# Tuning an antibody Fv against a bacterial four-helix bundle

The starting design is an antibody Fv that sits against the helices of a bacterial four-helix bundle protein. All structures and binding changes here are a computational model's predictions, not observations.

Target: MAFKFESLKIWKESVKFASEVYDLTKKFPKSEQFGLTNQLNRAAVSISLNIAEGEGRGSDSDLSRFIRIAIGSLNEVVTILHVCLDQKYISQKEFDIFYKRCENISKMLHGFLNYLKL

Starting design: VH: QVQLVQSGAEVKKPGSSVKVSCKASGGSKGFSYISWVRQAPGQGLEWMGGILNINGAANYAQKFQGRVTITADESTSTAYMELSSLRSEDTAVYYCARLDIEPLSSFFWGQGTLVTVSS VL: DIQMTQSPSSLSASVGDRVTITCRASQSIIYFYNWYQQKPGKAPKLLIYAADNLESGVPSRFSGSGSGTDFTLTISSLQPEDFATYYCQQSGTPRFTFGQGTKVEIK

The two are predicted to dock like this:
């Protein structure tokens, strides 16, 4: 791996998740192109971006701070998924799958954060 | 899969020290937290302390503060627990347990080391 | 430190019974509570980690649930090999704590 953050499993999983979100939003109405589609995609990508930025800052304190920001972006994804379900842009089955993915990423981020500042 | 192999059983006299080793094979290179847990005969599980392998940061249960030292040697993938000023009530099976922080994963436990303290 | 209180301390059950063991934490814990099975002379065996994740090789009759301060291990249909002592444990801080254990005995 050429870049140090690329070896972080939480980063790898969050990038994969962002790609899955992009696939999900391909079917959203064109009227949401600059609304929910944009918001959801951006929140999903922000998870991985914040992990990478935190790693690049070079201290455990900075990494912890950016992991907390990544958790915030994950919470945005969860919120938007609820709205997408209510608007029927995604099915209950799609919501359940992505919600479980969000929960697993949340466990990874919180676990990482809890042990960074031992 | 990670396997943890602990050093063999020991018989010690009161007032002496014991050092138990825990060697990992198949281990992760990421963040790992190695804990030591003991179990006296007929009793429950008691956490003693733990060490983060990447930076050597250690944390100890208040009960054992001052008597326990936990260290890790990354070059040999081995953690150590040393308990000093042994008493008869320190007779127990001592376990190491490893938590791999990445990915989200379970604990891996060593087979246990019986330490008997008797005069 | 976070205190973990298990109940019951022991129970008698028959093969096929649904068994429920509860654990209460003195502080709220997000995700990081675990369940172990231990048989005499053996190391603890992880069953459930991070609240509800089933450890590889553990039968699906075991499940974990709960949030905040109240957590539950459920065995949907008790089997002969399930008679053992069960422990809850928190790893939400680096200072681990265990419940006192629940002994499951054959009726």
């Amino acid at each position: 791996m050429a870049f140090k953050f690329e070896s972080l499993k939480i980063w790898k999983e969050s990038v994969k998740f962002a790609s899955e979100v992009y696939d999900l939003t391909k079917k959203f109405p064109k009227s949401e192109q600059f609304g929910l589609t944009n918001q959801l995609n951006r929140a999903a990508v922000s998870i991985s971006l914040n992990i990478a930025e935190g790693e690049g800052r070079g201290s455990d304190s900075d990494l912890s701070r950016f992991i907390r920001i990544a958790i915030g972006s994950l919470n945005e994804v969860v919120t938007i998924l609820h709205v997408c379900l209510d608007q029927k842009y995604i099915s209950q089955k799609e919501f359940d799958i992505f919600y479980k993915r969000c929960e697993n990423i949340s466990k990874m981020l919180h676990g990482f954060l809890n042990y960074l500042k031992l | 899969q990670v396997q943890l192999v602990q050093s063999g059983a020991e018989v010690k006299k009161p007032g002496s020290s014991v050092k138990v080793s825990c060697k990992a094979s198949g281990g992760s290179k990421g963040f790992s937290y190695i804990s030591w847990v003991r179990q006296a005969p007929g009793q429950g599980l008691e956490w003693m302390g733990g060490i983060l392998n990447i930076n050597g940061a250690a944390n100890y249960a208040q009960k054992f503060q001052g008597r326990v030292t936990i260290t890790a040697d990354e070059s040999t993938s081995t953690a150590y627990m040393e308990l000093s000023s042994l008493r008869s009530e320190d007779t127990a099976v001592y376990y190491c347990a490893r938590l791999d922080i990445e990915p989200l994963s379970s604990f891996f436990w060593g087979q246990g080391t019986l330490v008997t303290v008797s005069s | 430190d976070i205190q973990m209180t298990q109940s019951p301390s022991s129970l008698s059950a028959s093969v096929g019974d649904r068994v429920t063991i509860t654990c209460r934490a003195s502080q709220s814990i997000i995700y990081f509570y675990n369940w172990y099975q231990q048989k005499p002379g053996k190391a603890p065996k992880l069953l459930i980690y991070a609240a509800d994740n089933l450890e590889s090789g553990v039968p699906s009759r075991f499940s974990g649930s709960g949030s905040g301060t109240d957590f539950t291990l459920t065995i949907s249909s008790l089997q002969p090999e399930d008679f053992a002592t069960y422990y809850c444990q928190q790893s939400g801080t680096p200072r681990f704590t265990f419940g006192q254990g629940t002994k499951v005995e054959i009726k």

Numbering is sequential along each chain; residues without a chain label belong to the target.

Heavy-chain F31 and I101 meet at F112, while heavy-chain E102 hydrogen-bonds to the K9 backbone. Both chains surround Y115 and L118. Light-chain Y31 and F32 lie against K107 and H110, and light-chain D52 forms a salt bridge with K107.

## 1. Heavy-chain P103V, light-chain G92A and F96L

The calculation is indifferent to this mutant, so the starting design stays. In CDR-H3, the valine keeps proline's contact with K9 and adds M108. In CDR-L3, alanine preserves the backbone hydrogen bond to N114, but leucine only grazes Y115, where phenylalanine packed. Gains and losses may cancel.

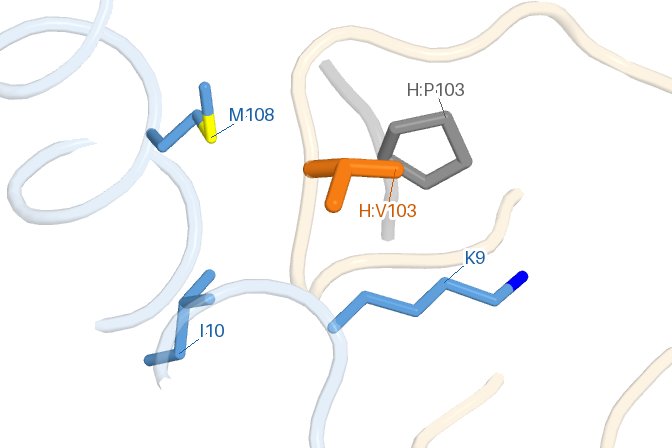
Heavy-chain P103V near K9, I10 and M108, with the old side chain gray, the new orange and target residues blue. Dashes in these pictures mark polar contacts in a single prediction; the description keeps to bonds found in a majority of the models.

## 2. Heavy-chain E102D, light-chain F96L

This pair is neither favored nor disfavored and is set aside. The shorter acid keeps its hydrogen bond to the K9 backbone, adds one to I10 and reaches L8. The leucine again gives up most of the Y115 contact, possibly masking a benefit.

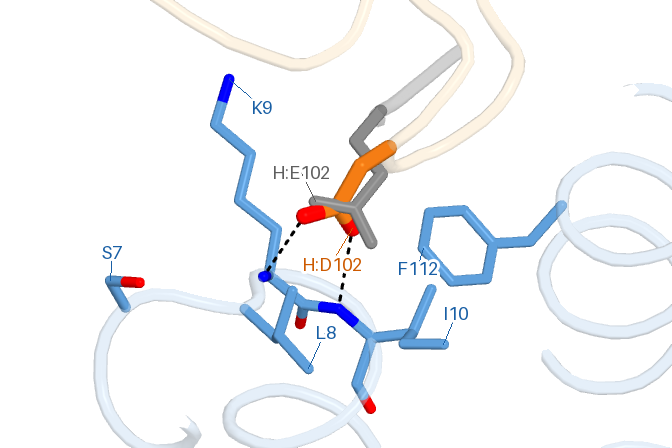
Heavy-chain E102D beside L8, K9, I10 and F112.

## 3. Heavy-chain L52E and L99N

The calculation strongly disfavors these mutations, and both are dropped. The leucines, in CDR-H2 and CDR-H3, lay against L118 and Y115 respectively. No reliable pose emerges for the mutant. Charge or polarity may be costly on this hydrophobic patch, though the two effects cannot be separated.

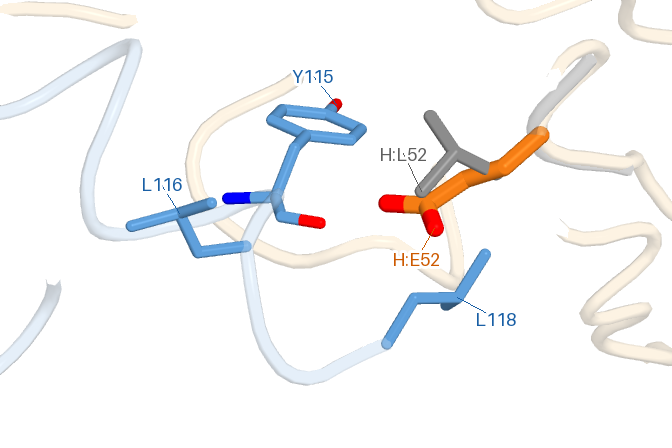
Heavy-chain L52E, overlaid on the earlier pose, near Y115, L116 and L118.

## 4. Light-chain F32K

This single mutation is strongly disfavored and discarded. The CDR-L1 phenylalanine covered K107, H110 and G111; with lysine, the binder cannot be placed confidently. Putting a positive charge beside K107 while removing a hydrophobic surface is a plausible cause.

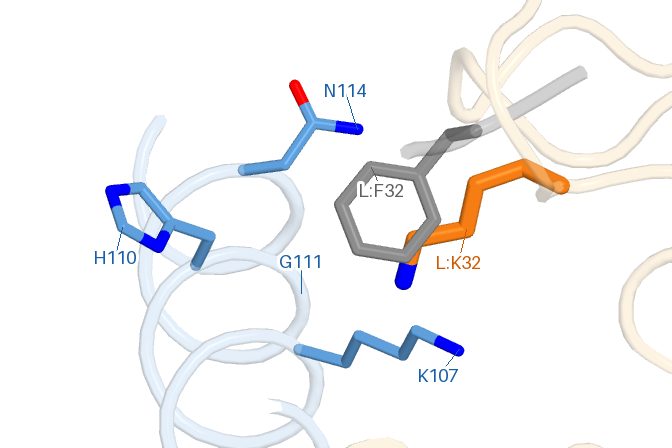
Light-chain F32K near K107, H110, G111 and N114.

## 5. Heavy-chain F31Y and N53S, light-chain I29V

The mutant is disfavored by the calculation, leaving the starting design ahead. The CDR-H1 tyrosine retains F112 but trades L116 for L8. Neither of the other positions holds a steady target contact before or after, so the contacts do not identify a culprit.

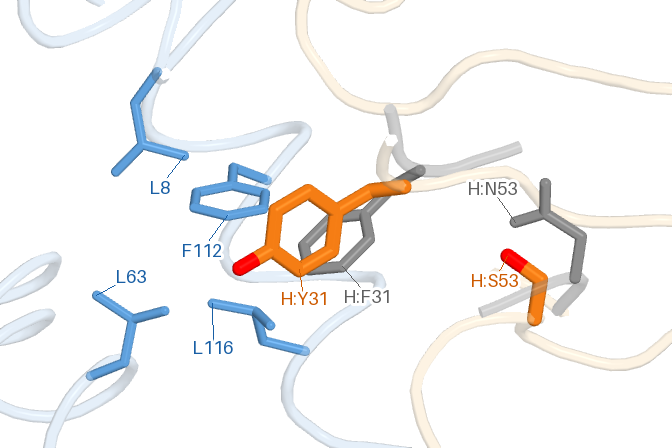
Heavy-chain F31Y and N53S, shown with L8, L63, F112 and L116.

## 6. Heavy-chain Y33F, light-chain G92N

These mutations make no appreciable difference to the prediction and are not kept. Phenylalanine rests on Y115 and L118 as tyrosine did, suggesting the hydroxyl is dispensable. The light-chain hydrogen bond to N114 survives, presumably because it comes from the backbone.

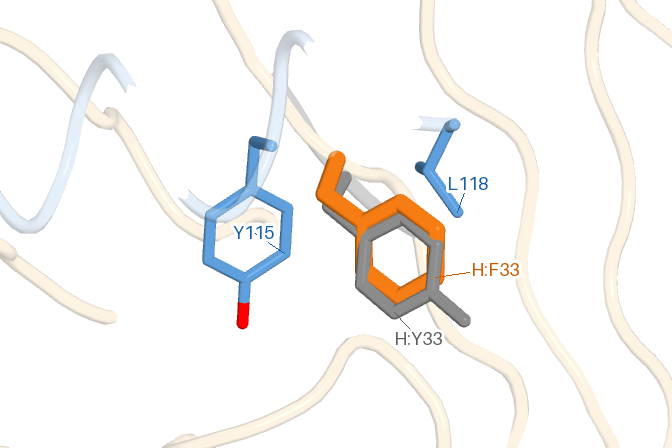
Heavy-chain Y33F beside Y115 and L118.

## 7. Heavy-chain E102S

Serine is disfavored here, so glutamate stays. Glutamate packed against K9 and F112 and hydrogen-bonded to the K9 backbone, whereas the mutant's pose is uncertain. A small, neutral side chain probably cannot replace a carboxylate as an acceptor for backbone amides.

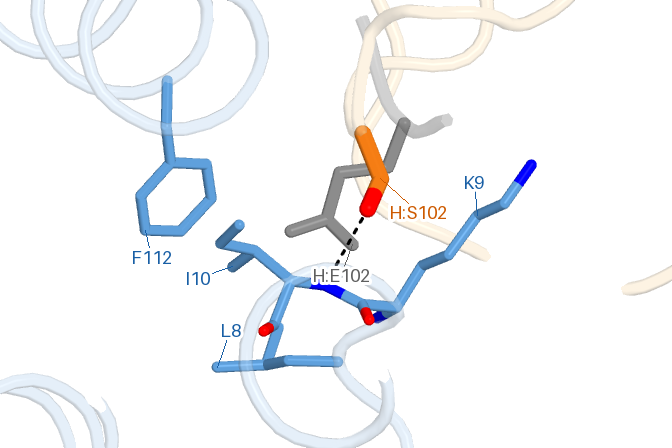
Heavy-chain E102S near L8, K9, I10 and F112.

## 8. Heavy-chain L104M, light-chain F32Y

The calculation disfavors this pair, and neither is retained. Both original residues touched K107, and the phenylalanine also covered H110 and G111. A longer side chain or an added hydroxyl might crowd this area, but without a dependable pose that remains a guess.

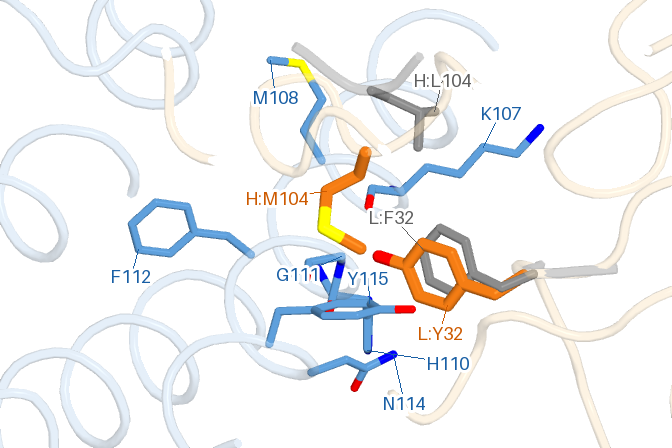
Heavy-chain L104M and light-chain F32Y, overlaid on the earlier pose, near K107, M108, H110 and G111.

## 9. Heavy-chain I54F and P103D

This mutant is favored by the calculation and becomes the best design so far. The CDR-H2 isoleucine had no steady contact, whereas phenylalanine reaches D60 and L116. Aspartate adds a salt bridge to proline's contact with K9, and heavy-chain D100 pairs with that lysine too. Extra packing and complementary charge could both contribute.

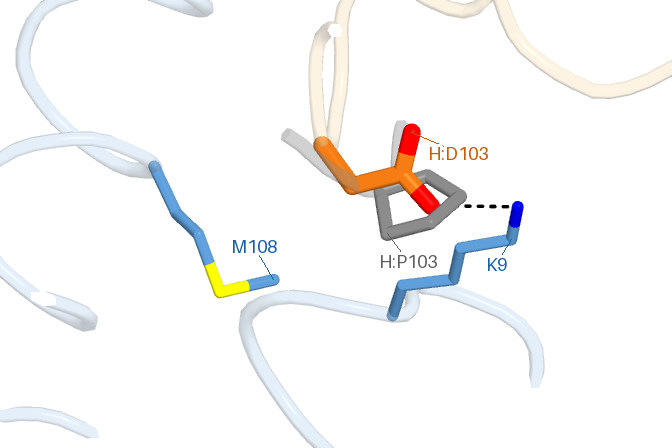
Heavy-chain P103D beside K9 and M108.

## 10. Light-chain F32L

The calculation finds little to choose between leucine and phenylalanine, so phenylalanine remains. Contact shifts from H110 and G111 to K107, and light-chain N53 loses its hydrogen bond to that lysine. Given the result with light-chain F32K, nonpolar character seems more important here than aromaticity.

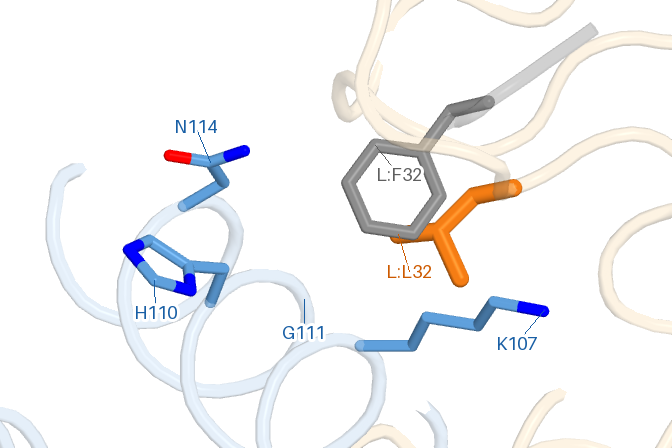
Light-chain F32L near K107, H110, G111 and N114.

## 11. Heavy-chain E102D

On its own, in this background, aspartate is favored and carried forward. It keeps L8, F112 and the hydrogen bond to the K9 backbone, swaps packing on K9 for I10, and adds a backbone-to-backbone hydrogen bond with I10. The shorter acid probably lets CDR-H3 settle closer. Mutant 2 differed in both background and accompanying mutation, and either could explain its neutral result.

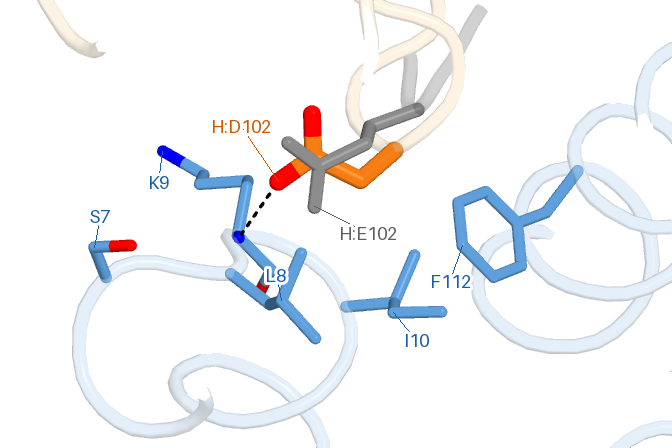
Heavy-chain E102D beside L8, K9, I10 and F112.

## 12. Heavy-chain N55V and D102Y

Together these are strongly disfavored and left behind. The CDR-H2 asparagine hydrogen-bonded to D60, which a valine side chain cannot do, and tyrosine puts a bulky ring where aspartate fitted against K9 and I10. No trustworthy pose results, and either loss could be responsible.

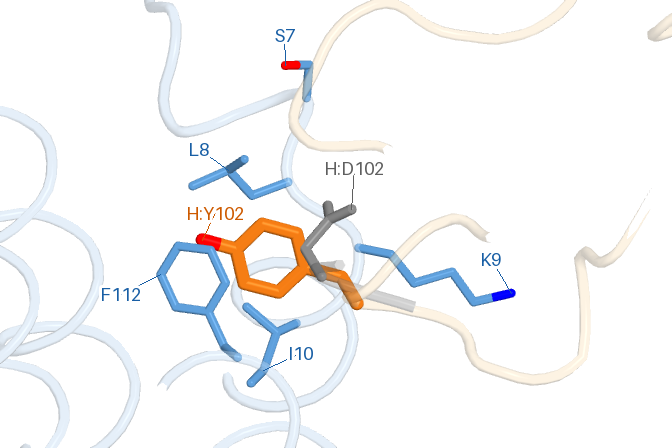
Heavy-chain D102Y near L8, K9, I10 and F112.

## 13. Heavy-chain F31S and L52V

The calculation strongly disfavors this mutant, which goes no further. Phenylalanine packed among L8, L63 and F112; serine loses L63 and only brushes the others. Valine keeps leucine's contact with L118 but misses Y115. Both mutations shrink side chains, probably leaving hydrophobic surface poorly covered.

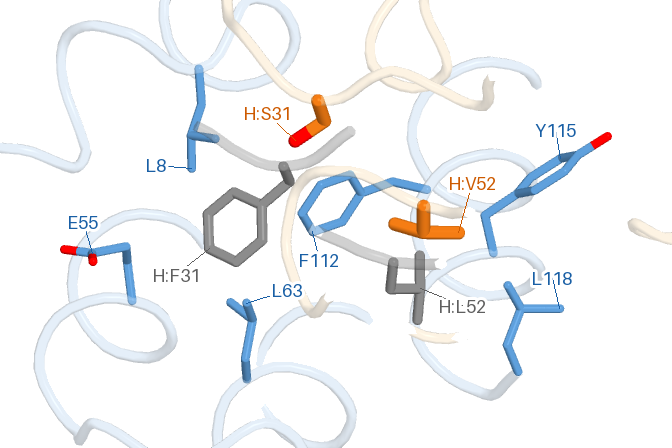
Heavy-chain F31S and L52V near L8, L63, F112, Y115 and L118.

## 14. Heavy-chain G30R, light-chain I30S

This pair is favored and gives the new best design so far. Neither original residue touched the target steadily, nor does the serine. The CDR-H1 arginine just reaches E55. Attraction to this acidic area may help, but so faint a contact does not explain the gain, especially as heavy-chain D102 loses its backbone bond with I10.

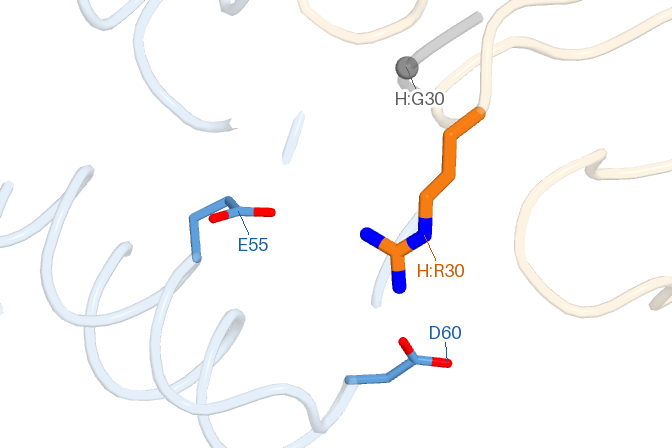
Heavy-chain G30R near E55 and D60.

## 15. Light-chain Y31F and G92K

The prediction is essentially unchanged, and the mutations are not adopted. Phenylalanine keeps K107 and adds H110, while lysine's backbone hydrogen-bonds to N114, which glycine hardly touched. Meanwhile, light-chain F32 loses H110 and light-chain P94 loses Y115, so contacts seem mainly to be redistributed.

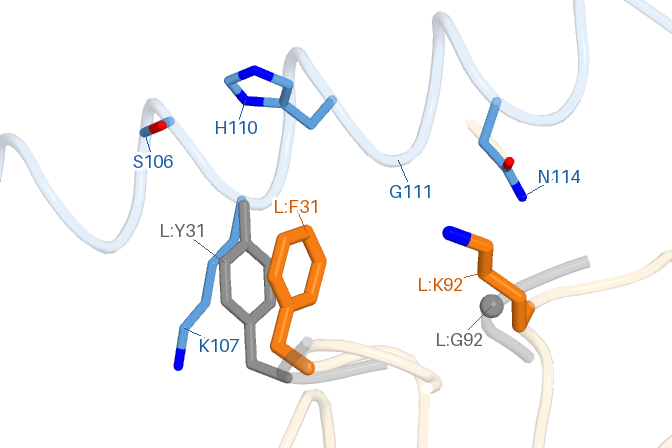
Light-chain Y31F and G92K near K107, H110 and N114.

## 16. Heavy-chain F31Y and F54Y

Neither favored nor disfavored, this mutant leaves the best design so far in place. The first tyrosine preserves packing on L8, L63 and F112, and the second on D60 and L116. The rings appear to do the work, with no evident benefit from the hydroxyls.

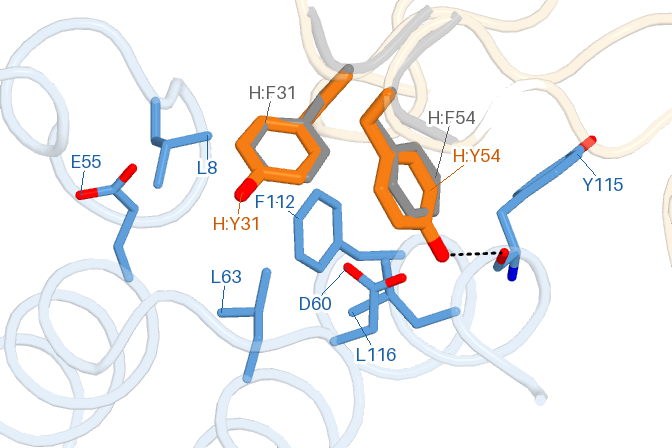
Heavy-chain F31Y and F54Y near L8, D60, L63, F112 and L116.

## 17. Heavy-chain L99Q, light-chain Y31F and S91W

The calculation favors this mutant, and all three mutations are kept. In CDR-L3, serine scarcely touched Y115, whereas tryptophan covers G111 and Y115 and hydrogen-bonds to N114 through its backbone. Glutamine keeps leucine's packing on Y115, and phenylalanine adds H110 to its K107 contact. The large indole plausibly fills space over the small G111, though no mutant tests it alone.

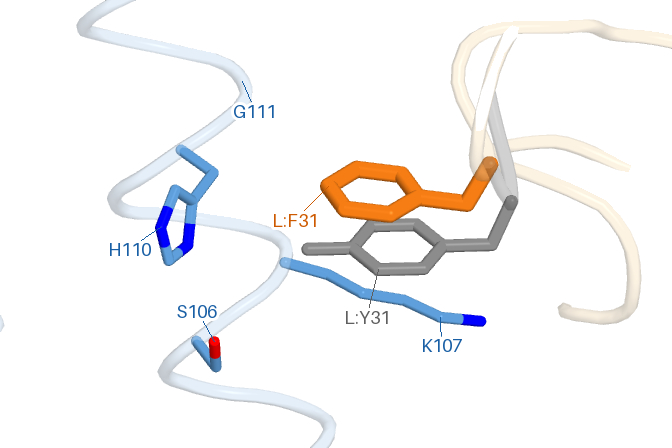
Light-chain Y31F beside S106, K107, H110 and G111.

## What this target wants from a binder

Mutant 17 is the best design overall, strongly favored over the start and with a confidently predicted interface.

Final design: VH: QVQLVQSGAEVKKPGSSVKVSCKASGGSKRFSYISWVRQAPGQGLEWMGGILNFNGAANYAQKFQGRVTITADESTSTAYMELSSLRSEDTAVYYCARQDIDDLSSFFWGQGTLVTVSS VL: DIQMTQSPSSLSASVGDRVTITCRASQSISFFYNWYQQKPGKAPKLLIYAADNLESGVPSRFSGSGSGTDFTLTISSLQPEDFATYYCQQWGTPRFTFGQGTKVEIK

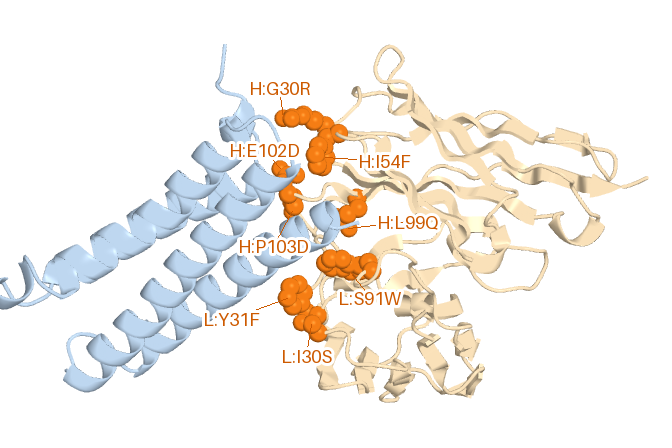
The final complex, with the target pale blue, the binder pale orange and side chains that differ from the start as orange spheres.

The predictions favor broad coverage of the hydrophobic surface around F112, Y115, L116 and L118. Aromatic rings at heavy-chain 31, 33 and 54 and light-chain 91 and 96 supply it, alongside heavy-chain I101. Light-chain 32 suits a nonpolar residue, either phenylalanine or leucine.

Around that surface, they favor complementary polar groups. Aspartate at heavy-chain 102 meets the K9 and I10 backbone, with another acid at heavy-chain 103 beside K9. Light-chain D52 and N53 engage K107, and heavy-chain N55 hydrogen-bonds to D60. Heavy-chain R30 forms a salt bridge with E55 in the final model, although it also approaches the like-charged K4.

The calculation argues against lysine at light-chain 32 and against losing the acid at heavy-chain 102. Shrinking heavy-chain 31 and 52 together, or pairing heavy-chain L52E with L99N, is also disfavored. Polarity itself need not be the problem at heavy-chain 99, where glutamine still packs against Y115.